Student: What are the two sequences?

Tutor: The target is an ApeI dehydratase-like domain-containing protein from Gammaproteobacteria, possibly just one domain of it: MNPAAHATVLRIAANHPSLPGHFPGQPIVPGVVLIDCVLQEAERWLQRPVHVLALPNAKFTAPLLPDQAAELQLKLDADELRFTLSRDGAALAQGLFRIAPMGNAAA

The starting binder is a nanobody, numbered sequentially rather than by an antibody scheme: EVQLVESGGGLVQPGGSLRLSCAASGGTSSRYIMGWFRQAPGKEREFVAAILTGVGFTAYADSVKGRFTISADNSKNTAYLQMNSLKPEDTAVYYCAKLNPAYEWDWGQGTLVTVSS

The predicted pose of the binder on its target:
Amino acid sequence: MNPAAHATVLRIAANHPSLPGHFPGQPIVPGVVLIDCVLQEAERWLQRPVHVLALPNAKFTAPLLPDQAAELQLKLDADELRFTLSRDGAALAQGLFRIAPMGNAAA
Amino acid sequence: EVQLVESGGGLVQPGGSLRLSCAASGGTSSRYIMGWFRQAPGKEREFVAAILTGVGFTAYADSVKGRFTISADNSKNTAYLQMNSLKPEDTAVYYCAKLNPAYEWDWGQGTLVTVSS
């Protein structure tokens, strides 16, 4: 099967409720929130729930600040959902989910 | 409406262990962020640990990394904080928190952990 791919822009607003007072002294987007946002975008793209079986690796190389726009690239190949988050050509984060084969198996 | 019930706090000697539990009710999602925060007297509430349930991705404050472990049991809608090698500076009220779909924290009432010789 050829991989499917999707690109979009990700931005988390400075007034996002999870930022102020939830991680005091950290004016950056927390990794747990970023991963959740990536999965929400994947569900929107695939138009189905994404059930994650494993996250074998995730690498955060630079922070994403509130209100900064970043390019999110998603690739689905069988049960592997890959993401790359970048800004101005520089990598911010990347990783791989292993997901349940529901809607993306030879259904 | 989400309700969070913490348990497991108490008095323990330095070097000891405690396990905190947080049972959530009223939520409908199988994937959500659950976390633990703590507040010592006279200090601001600080982040301790968080987990994205269903995925198992975790994050820890540097001060507890290697000593505390967060986990979740989705069948029970419960998150756990295993605290090992406890130090007097870990003394605080520990709050469970759940990030709702509007990305607002729902807070538990807190459980006191006292580490003293």

Student: Where does it sit?

Tutor: Binder CDR1 and CDR2 cover a helical stretch bearing target Val32, Val33, Ile35, Asp36, Leu39 and Glu43, with Val52, Leu55 and Phe60 nearby. CDR3 and framework residues meet the target loop from His16 to Phe23. Every structure here is computed, and every verdict on binding comes from a predicted interface rather than a measurement. Each design is compared with the best so far, the template. Substitutions are always in the binder, and the residues they contact are the target's.

Student: With Pro101Gly+Glu104Gly, would the binder hold the target more firmly?

Tutor: Yes, more firmly by prediction, so this becomes the template. In CDR3, Pro101 had no steady contact and Glu104 rested on target Pro17; both glycines just graze Pro17. Binder Phe47 gains a backbone hydrogen bond to Gly21, though Tyr103 loses its bond to Gln40. A more flexible loop may settle better.

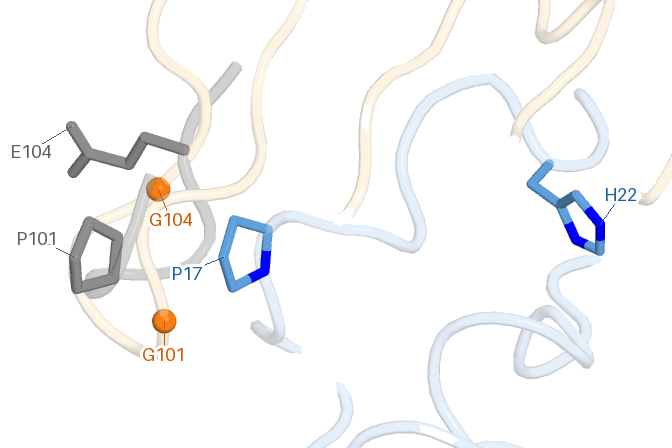
Pro101Gly+Glu104Gly near target Pro17 and His22, with old side chains gray, new ones orange and target residues blue. Here and below, any dashes link polar atoms that lie close in one sampled model; only those that persist from model to model count as bonds in the text.

Student: Would Val55Phe+Ala59Met outcompete the template?

Tutor: No, it is predicted to lose. In CDR2, Phe55 adds target Leu39 and Phe97 to valine's partners, Val52 and Leu55. Met59 lies against Pro30 and Val32, where alanine only brushed Val32. But binder Phe47 loses its backbone bond, so the added bulk may disturb the seating.

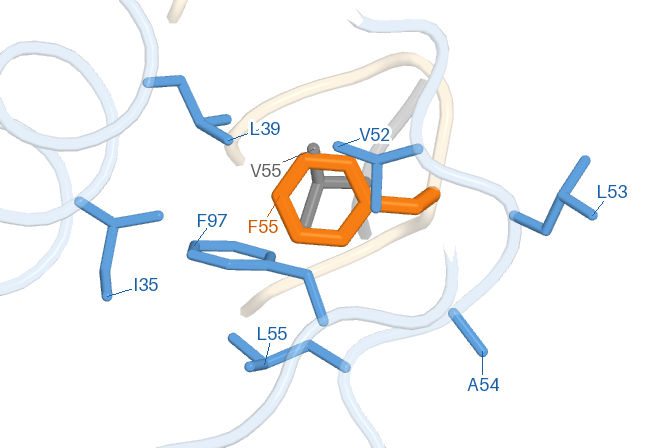
Val55Phe among target Leu39, Val52, Leu55 and Phe97.

Student: Does Ile51Thr+Trp105Tyr compromise binding?

Tutor: It doesn't; predicted binding strengthens, and both substitutions join the template. CDR2's Thr51 grazes target Val32, where isoleucine had no steady contact. CDR3's Tyr105 still leans on Ser18 but lacks tryptophan's hydrogen bond to the Pro17 backbone. These contacts don't explain the gain.

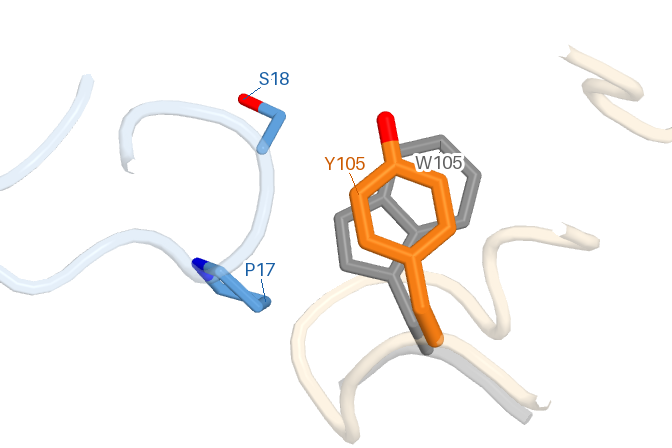
Trp105Tyr beside target Pro17 and Ser18.

Student: Would Val55Ile+Ala59Phe be worth keeping?

Tutor: No, predicted binding declines sharply. Ile55 keeps target Val52 but loses Leu55, while Phe59 meets His22 instead of brushing Val32. Both side chains grow, perhaps beyond the room available.

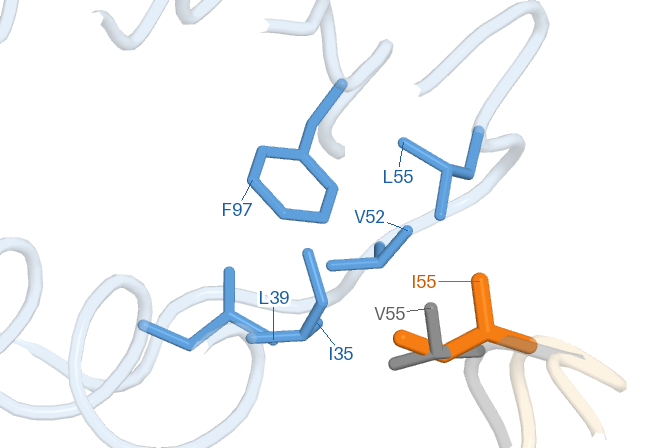
Val55Ile near target Val52 and Leu55.

Student: Would Ala59Tyr+Tyr105Leu give a firmer hold?

Tutor: No, the modelled hold is far weaker. Tyr59 hydrogen-bonds to target His22 and touches Pro30, and Leu105 trades Ser18 for Pro17. Binder framework residues Glu44 and Glu46 both leave Pro24. A new hydrogen bond need not repay what is lost elsewhere.

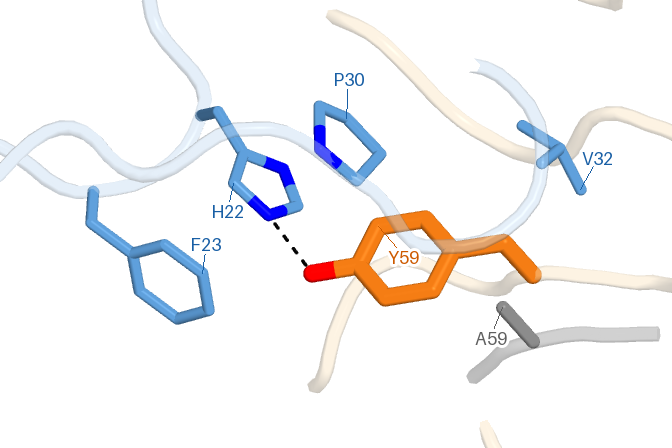
Ala59Tyr near target His22, Phe23, Pro30 and Val32.

Student: Could Ala50Ser+Gly104Ser beat the template?

Tutor: No, it is expected to lose. CDR2's Ser50 sits on target Val32 as alanine did, and Ser104 still only skims Pro17. Binder Phe37, Glu44 and Glu46 lose contacts with the target loop. A hydroxyl may also suit the greasy Val32 poorly.

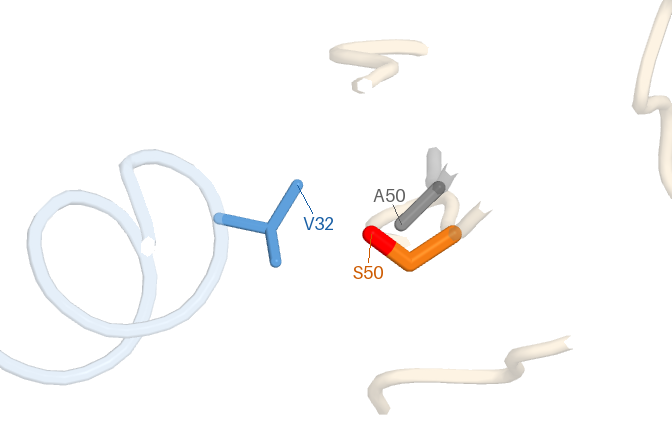
Ala50Ser against target Val32.

Student: Tell me if Ala50Pro+Phe57Met+Gly101Asn hurts binding.

Tutor: Yes, severely in the prediction. Pro50 keeps target Val32, and Asn101 still grazes Pro17. CDR2's Met57 keeps phenylalanine's contacts with Gly31, Val32, Ile35, Leu55 and Phe60, losing Ala58. Binder Phe37 and Phe47 lose Gly21 and Phe23, respectively. Proline may strain the strand, though no substitution is isolated.

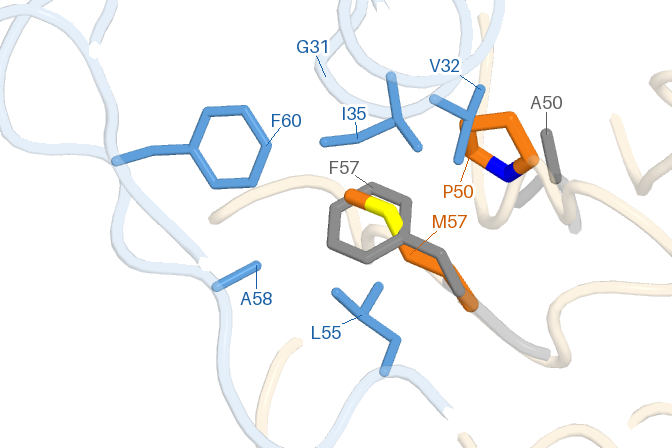
Phe57Met and Ala50Pro near target Val32, Ile35 and Phe60.

Student: Is Val55Ile+Tyr105Arg worth adopting?

Tutor: No, computed binding falls steeply. This time Ile55 retains both target Val52 and Leu55, whereas Arg105 gives up tyrosine's contact with Ser18 and finds no steady partner. A flexible, charged chain may be a poor replacement for a ring here.

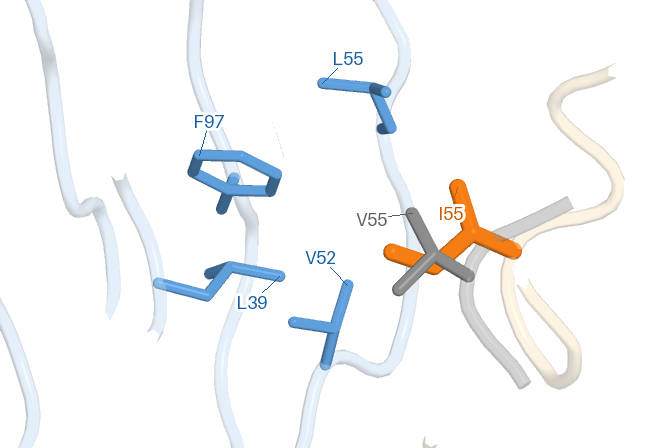
Val55Ile near target Leu39, Val52, Leu55 and Phe97.

Student: Would the binder grip harder with Leu52Phe+Gly104Arg?

Tutor: No, the predicted grip is far weaker, and the pose is too uncertain to read. CDR2's Leu52 lay against target Ile35 and Asp36, and Gly104 skimmed Pro17. Either larger side chain might crowd the interface.

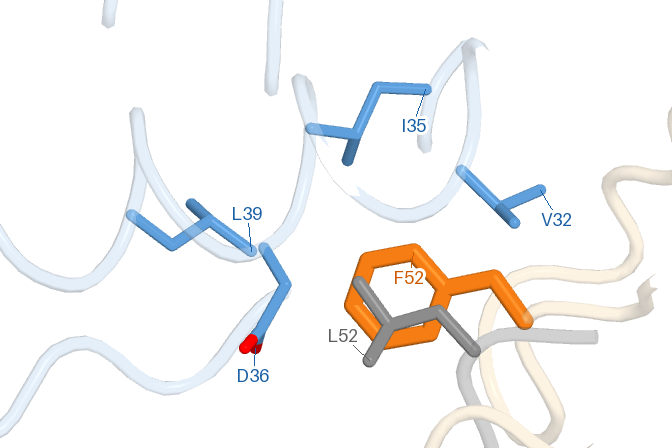
Leu52Phe near target Val32, Ile35, Asp36 and Leu39.

Student: Would Arg31Tyr+Tyr105Arg win against the template?

Tutor: No, it is predicted to lose badly, with no reliable pose. CDR1's Arg31 formed salt bridges with target Asp36 and Glu43, touched Leu39 and hydrogen-bonded to the Val50 backbone. Tyrosine cannot supply that charge, although Arg105 also appears in an earlier losing design.

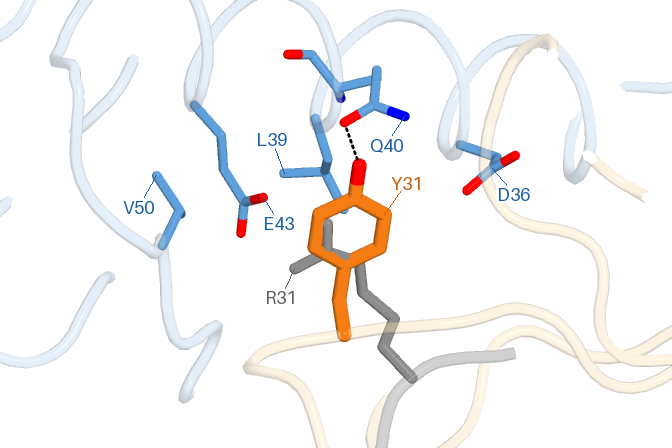
Arg31Tyr near target Asp36, Leu39 and Glu43.

Student: Does Ile33Leu+Phe57Ile+Tyr103Leu weaken binding?

Tutor: No, predicted binding improves, making this the template. CDR1's Leu33 adds target Asp36 to Val32 and Val33. Ile57 keeps just Val32, Ile35 and Phe60, and CDR3's Leu103 loses tyrosine's faint touch on Pro17. The pose shifts: binder Phe37, Glu44 and Phe47 gain Pro17, Pro20 and Ser18, respectively, while Arg31 loses its Asp36 salt bridge. The reseating may matter more than any one side chain.

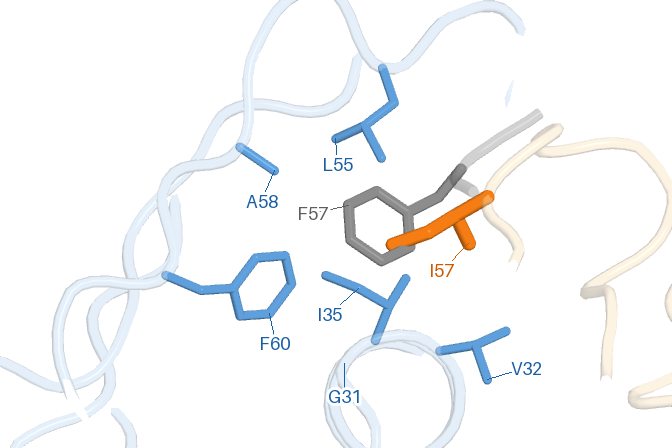
Phe57Ile near target Val32, Ile35 and Phe60.

Student: Should Ser30His+Thr51Arg be kept?

Tutor: No, modelled binding declines. CDR1's Ser30 only brushed target His51; His30 hydrogen-bonds to it and to Glu43, and touches Pro49. Arg51 grazes Val32 as threonine did. However, binder Ile57 loses Phe60, and CDR3's Asn100 loses its hydrogen bond to Asp36, which may outweigh those gains.

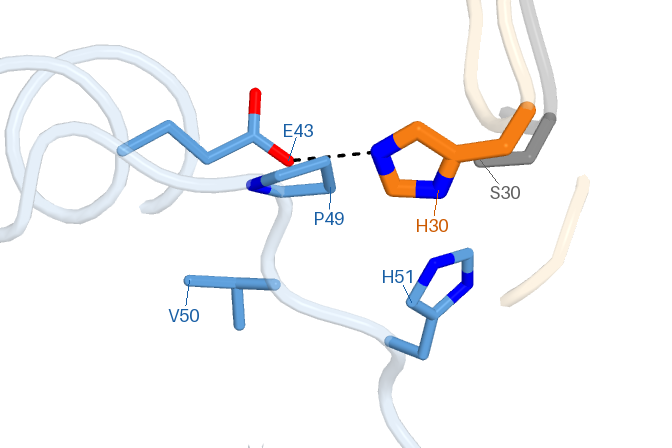
Ser30His near target Glu43, Pro49 and His51.

Student: Would Ser30Gly+Leu33Phe tighten the hold?

Tutor: No, the predicted hold is much looser, and no dependable pose emerges. Ser30 contributed little contact, but Leu33 sat against target Val32, Val33 and Asp36, where a rigid ring may not fit.

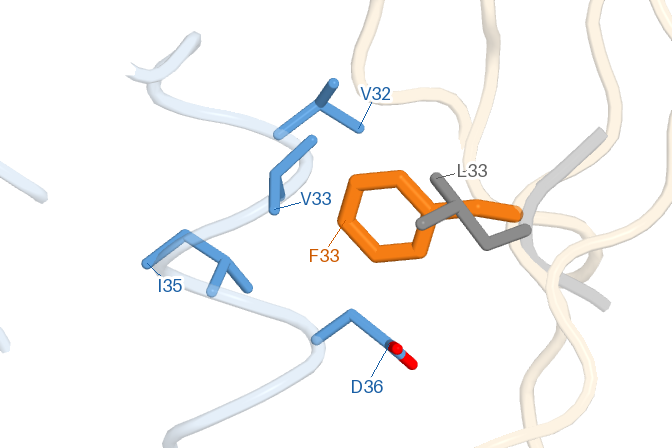
Leu33Phe, laid onto the earlier design's pose, near target Val32, Val33 and Asp36.

Student: Would Arg31Ile+Asn100Lys outdo the template?

Tutor: No, it is expected to trail far behind. Ile31 loses arginine's contacts with target Leu39, Glu43 and Val50. Lys100 only skims Asp36 and Gln40, without asparagine's hydrogen bond. The pose shifts, bringing binder Tyr32 onto the helix while Phe47 loses its backbone bond to Pro20. A positive charge elsewhere apparently cannot replace well-placed polar contacts.

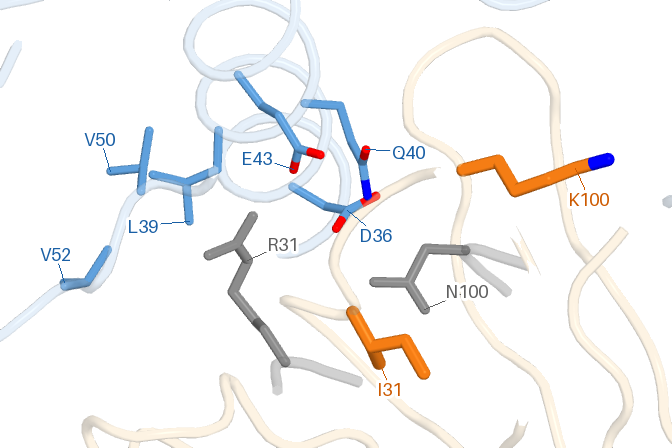
Arg31Ile+Asn100Lys near target Asp36, Gln40 and Glu43.

Student: Tell me if Leu33Arg+Tyr105Asn compromises binding.

Tutor: Yes, heavily by prediction, and the pose is uncertain. Although target Asp36 is close, Arg33 would put a charge against Val32 and Val33. Asn105 also removes the ring that now rests on Pro17.

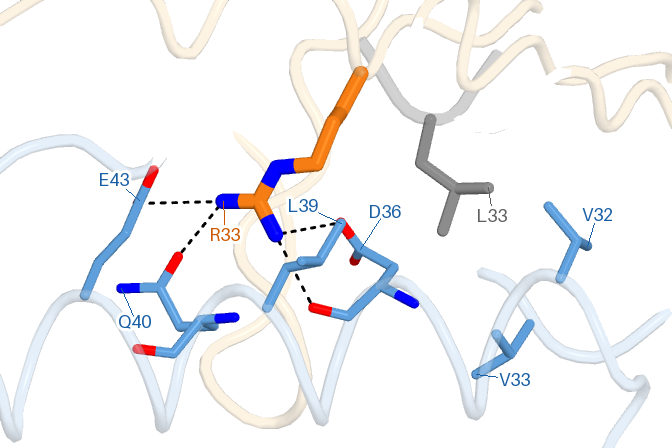
Leu33Arg near target Val32, Val33 and Asp36.

Student: Would adopting Ser30Ala+Arg31Val help?

Tutor: No, predicted binding drops greatly, leaving no trustworthy pose. Ser30 merely brushed target His51, so I suspect Val31, which can neither pair with Glu43 nor reproduce arginine's bond to the Val50 backbone.

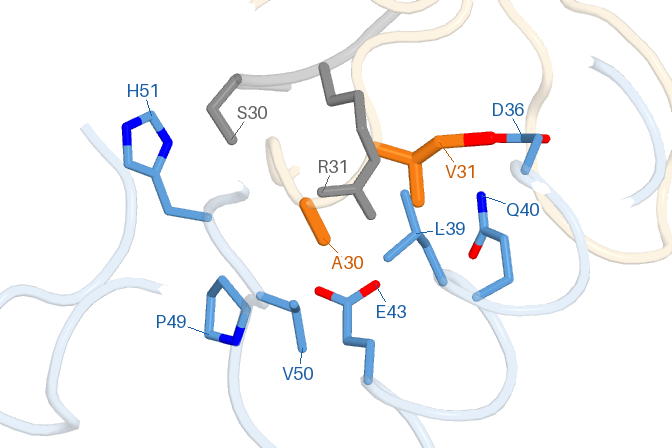
Ser30Ala+Arg31Val near target Glu43, Val50 and His51.

Student: Would Leu33Tyr+Gly54Phe hold on more firmly?

Tutor: No, far less firmly in the prediction, with the placement unresolved. Rings replace the leucine against target Val32, Val33 and Asp36, and a CDR2 glycine that grazed Val52. Crowding is plausible at either position.

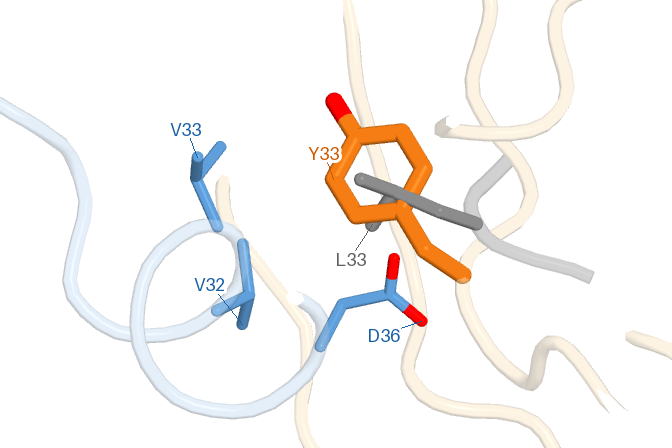
Leu33Tyr near target Val32, Val33 and Asp36.

Student: Would Ile57Leu+Tyr105Trp outcompete the template?

Tutor: No, it is predicted to lose by a wide margin. Leu57 adds target Leu55 to isoleucine's contacts, while Trp105 meets His22 instead of Pro17. The pose shifts, and binder Arg31 regains Asp36, but Glu44 loses Pro20 and Phe47 loses both Ser18 and its backbone bond. That weaker hold on the loop may be the cost.

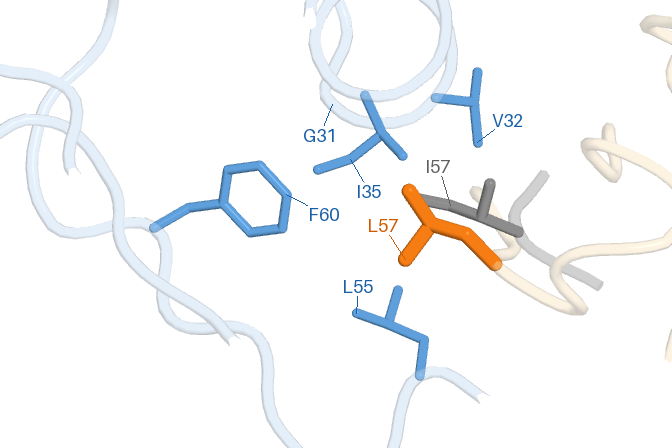
Ile57Leu near target Val32, Ile35, Leu55 and Phe60.

Student: Does Ile57Val+Tyr105Arg harm binding?

Tutor: Yes, computed binding is much weaker. The shorter Val57 keeps target Val32 but misses Ile35 and Phe60, and Arg105 loses Pro17 without finding another partner. Both losses probably matter.

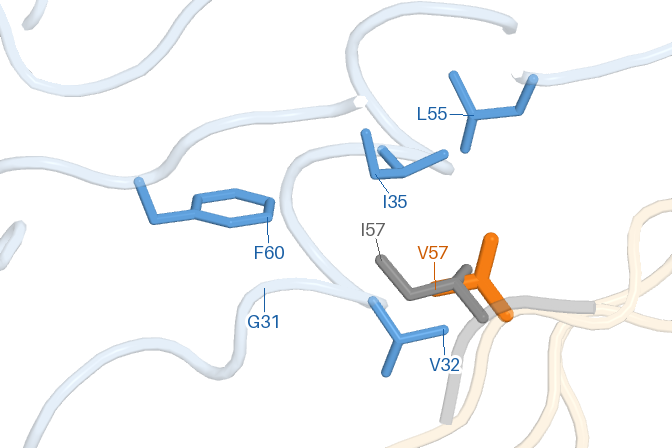
Ile57Val near target Val32, Ile35 and Phe60.

Student: Which design is best overall?

Tutor: The one carrying Ile33Leu+Ile51Thr+Phe57Ile+Pro101Gly+Tyr103Leu+Glu104Gly+Trp105Tyr. Its modelled interface is confident, and it is predicted to bind far better than the start: EVQLVESGGGLVQPGGSLRLSCAASGGTSSRYLMGWFRQAPGKEREFVAATLTGVGITAYADSVKGRFTISADNSKNTAYLQMNSLKPEDTAVYYCAKLNGALGYDWGQGTLVTVSS

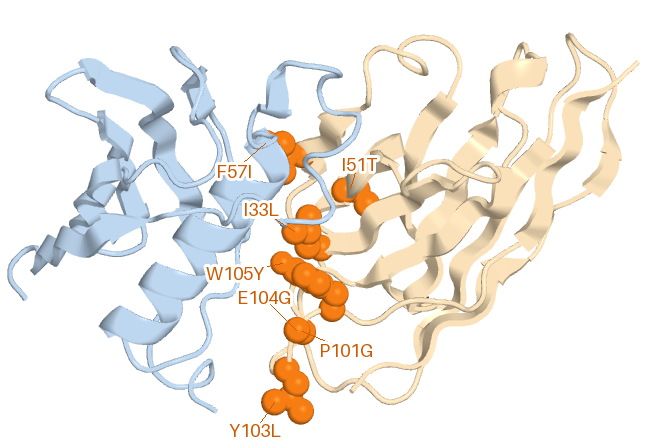
The final complex, with the target pale blue, the binder pale orange and side chains that differ from the start as orange spheres.

Student: So what does this target want from a binder?

Tutor: The predictions favor a compact hydrophobic face with well-placed polar anchors. Binder Leu33, Leu52, Val55 and Ile57 cover the greasy patch formed by target Val32, Val33, Ile35, Val52, Leu55 and Phe60, with small alanines at binder positions 50 and 59. Binder Arg31 supplies a positive charge for target Glu43, and Asn100 a hydrogen bond to Asp36. Binder Phe37, Leu99, Tyr105 and Trp107 gather around target Pro17, while Phe47 makes a backbone bond to Pro20. Glycines appear to suit binder positions 101 and 104.

The predictions disfavor removing Arg31, placing a ring or a charge at binder position 33, enlarging 52, 55 or 59, shortening 57 to valine, and replacing Tyr105, especially with arginine. Because the substitutions come in groups, each preference is an inference. Extra local contacts often accompany weaker predicted binding when the hold elsewhere slips.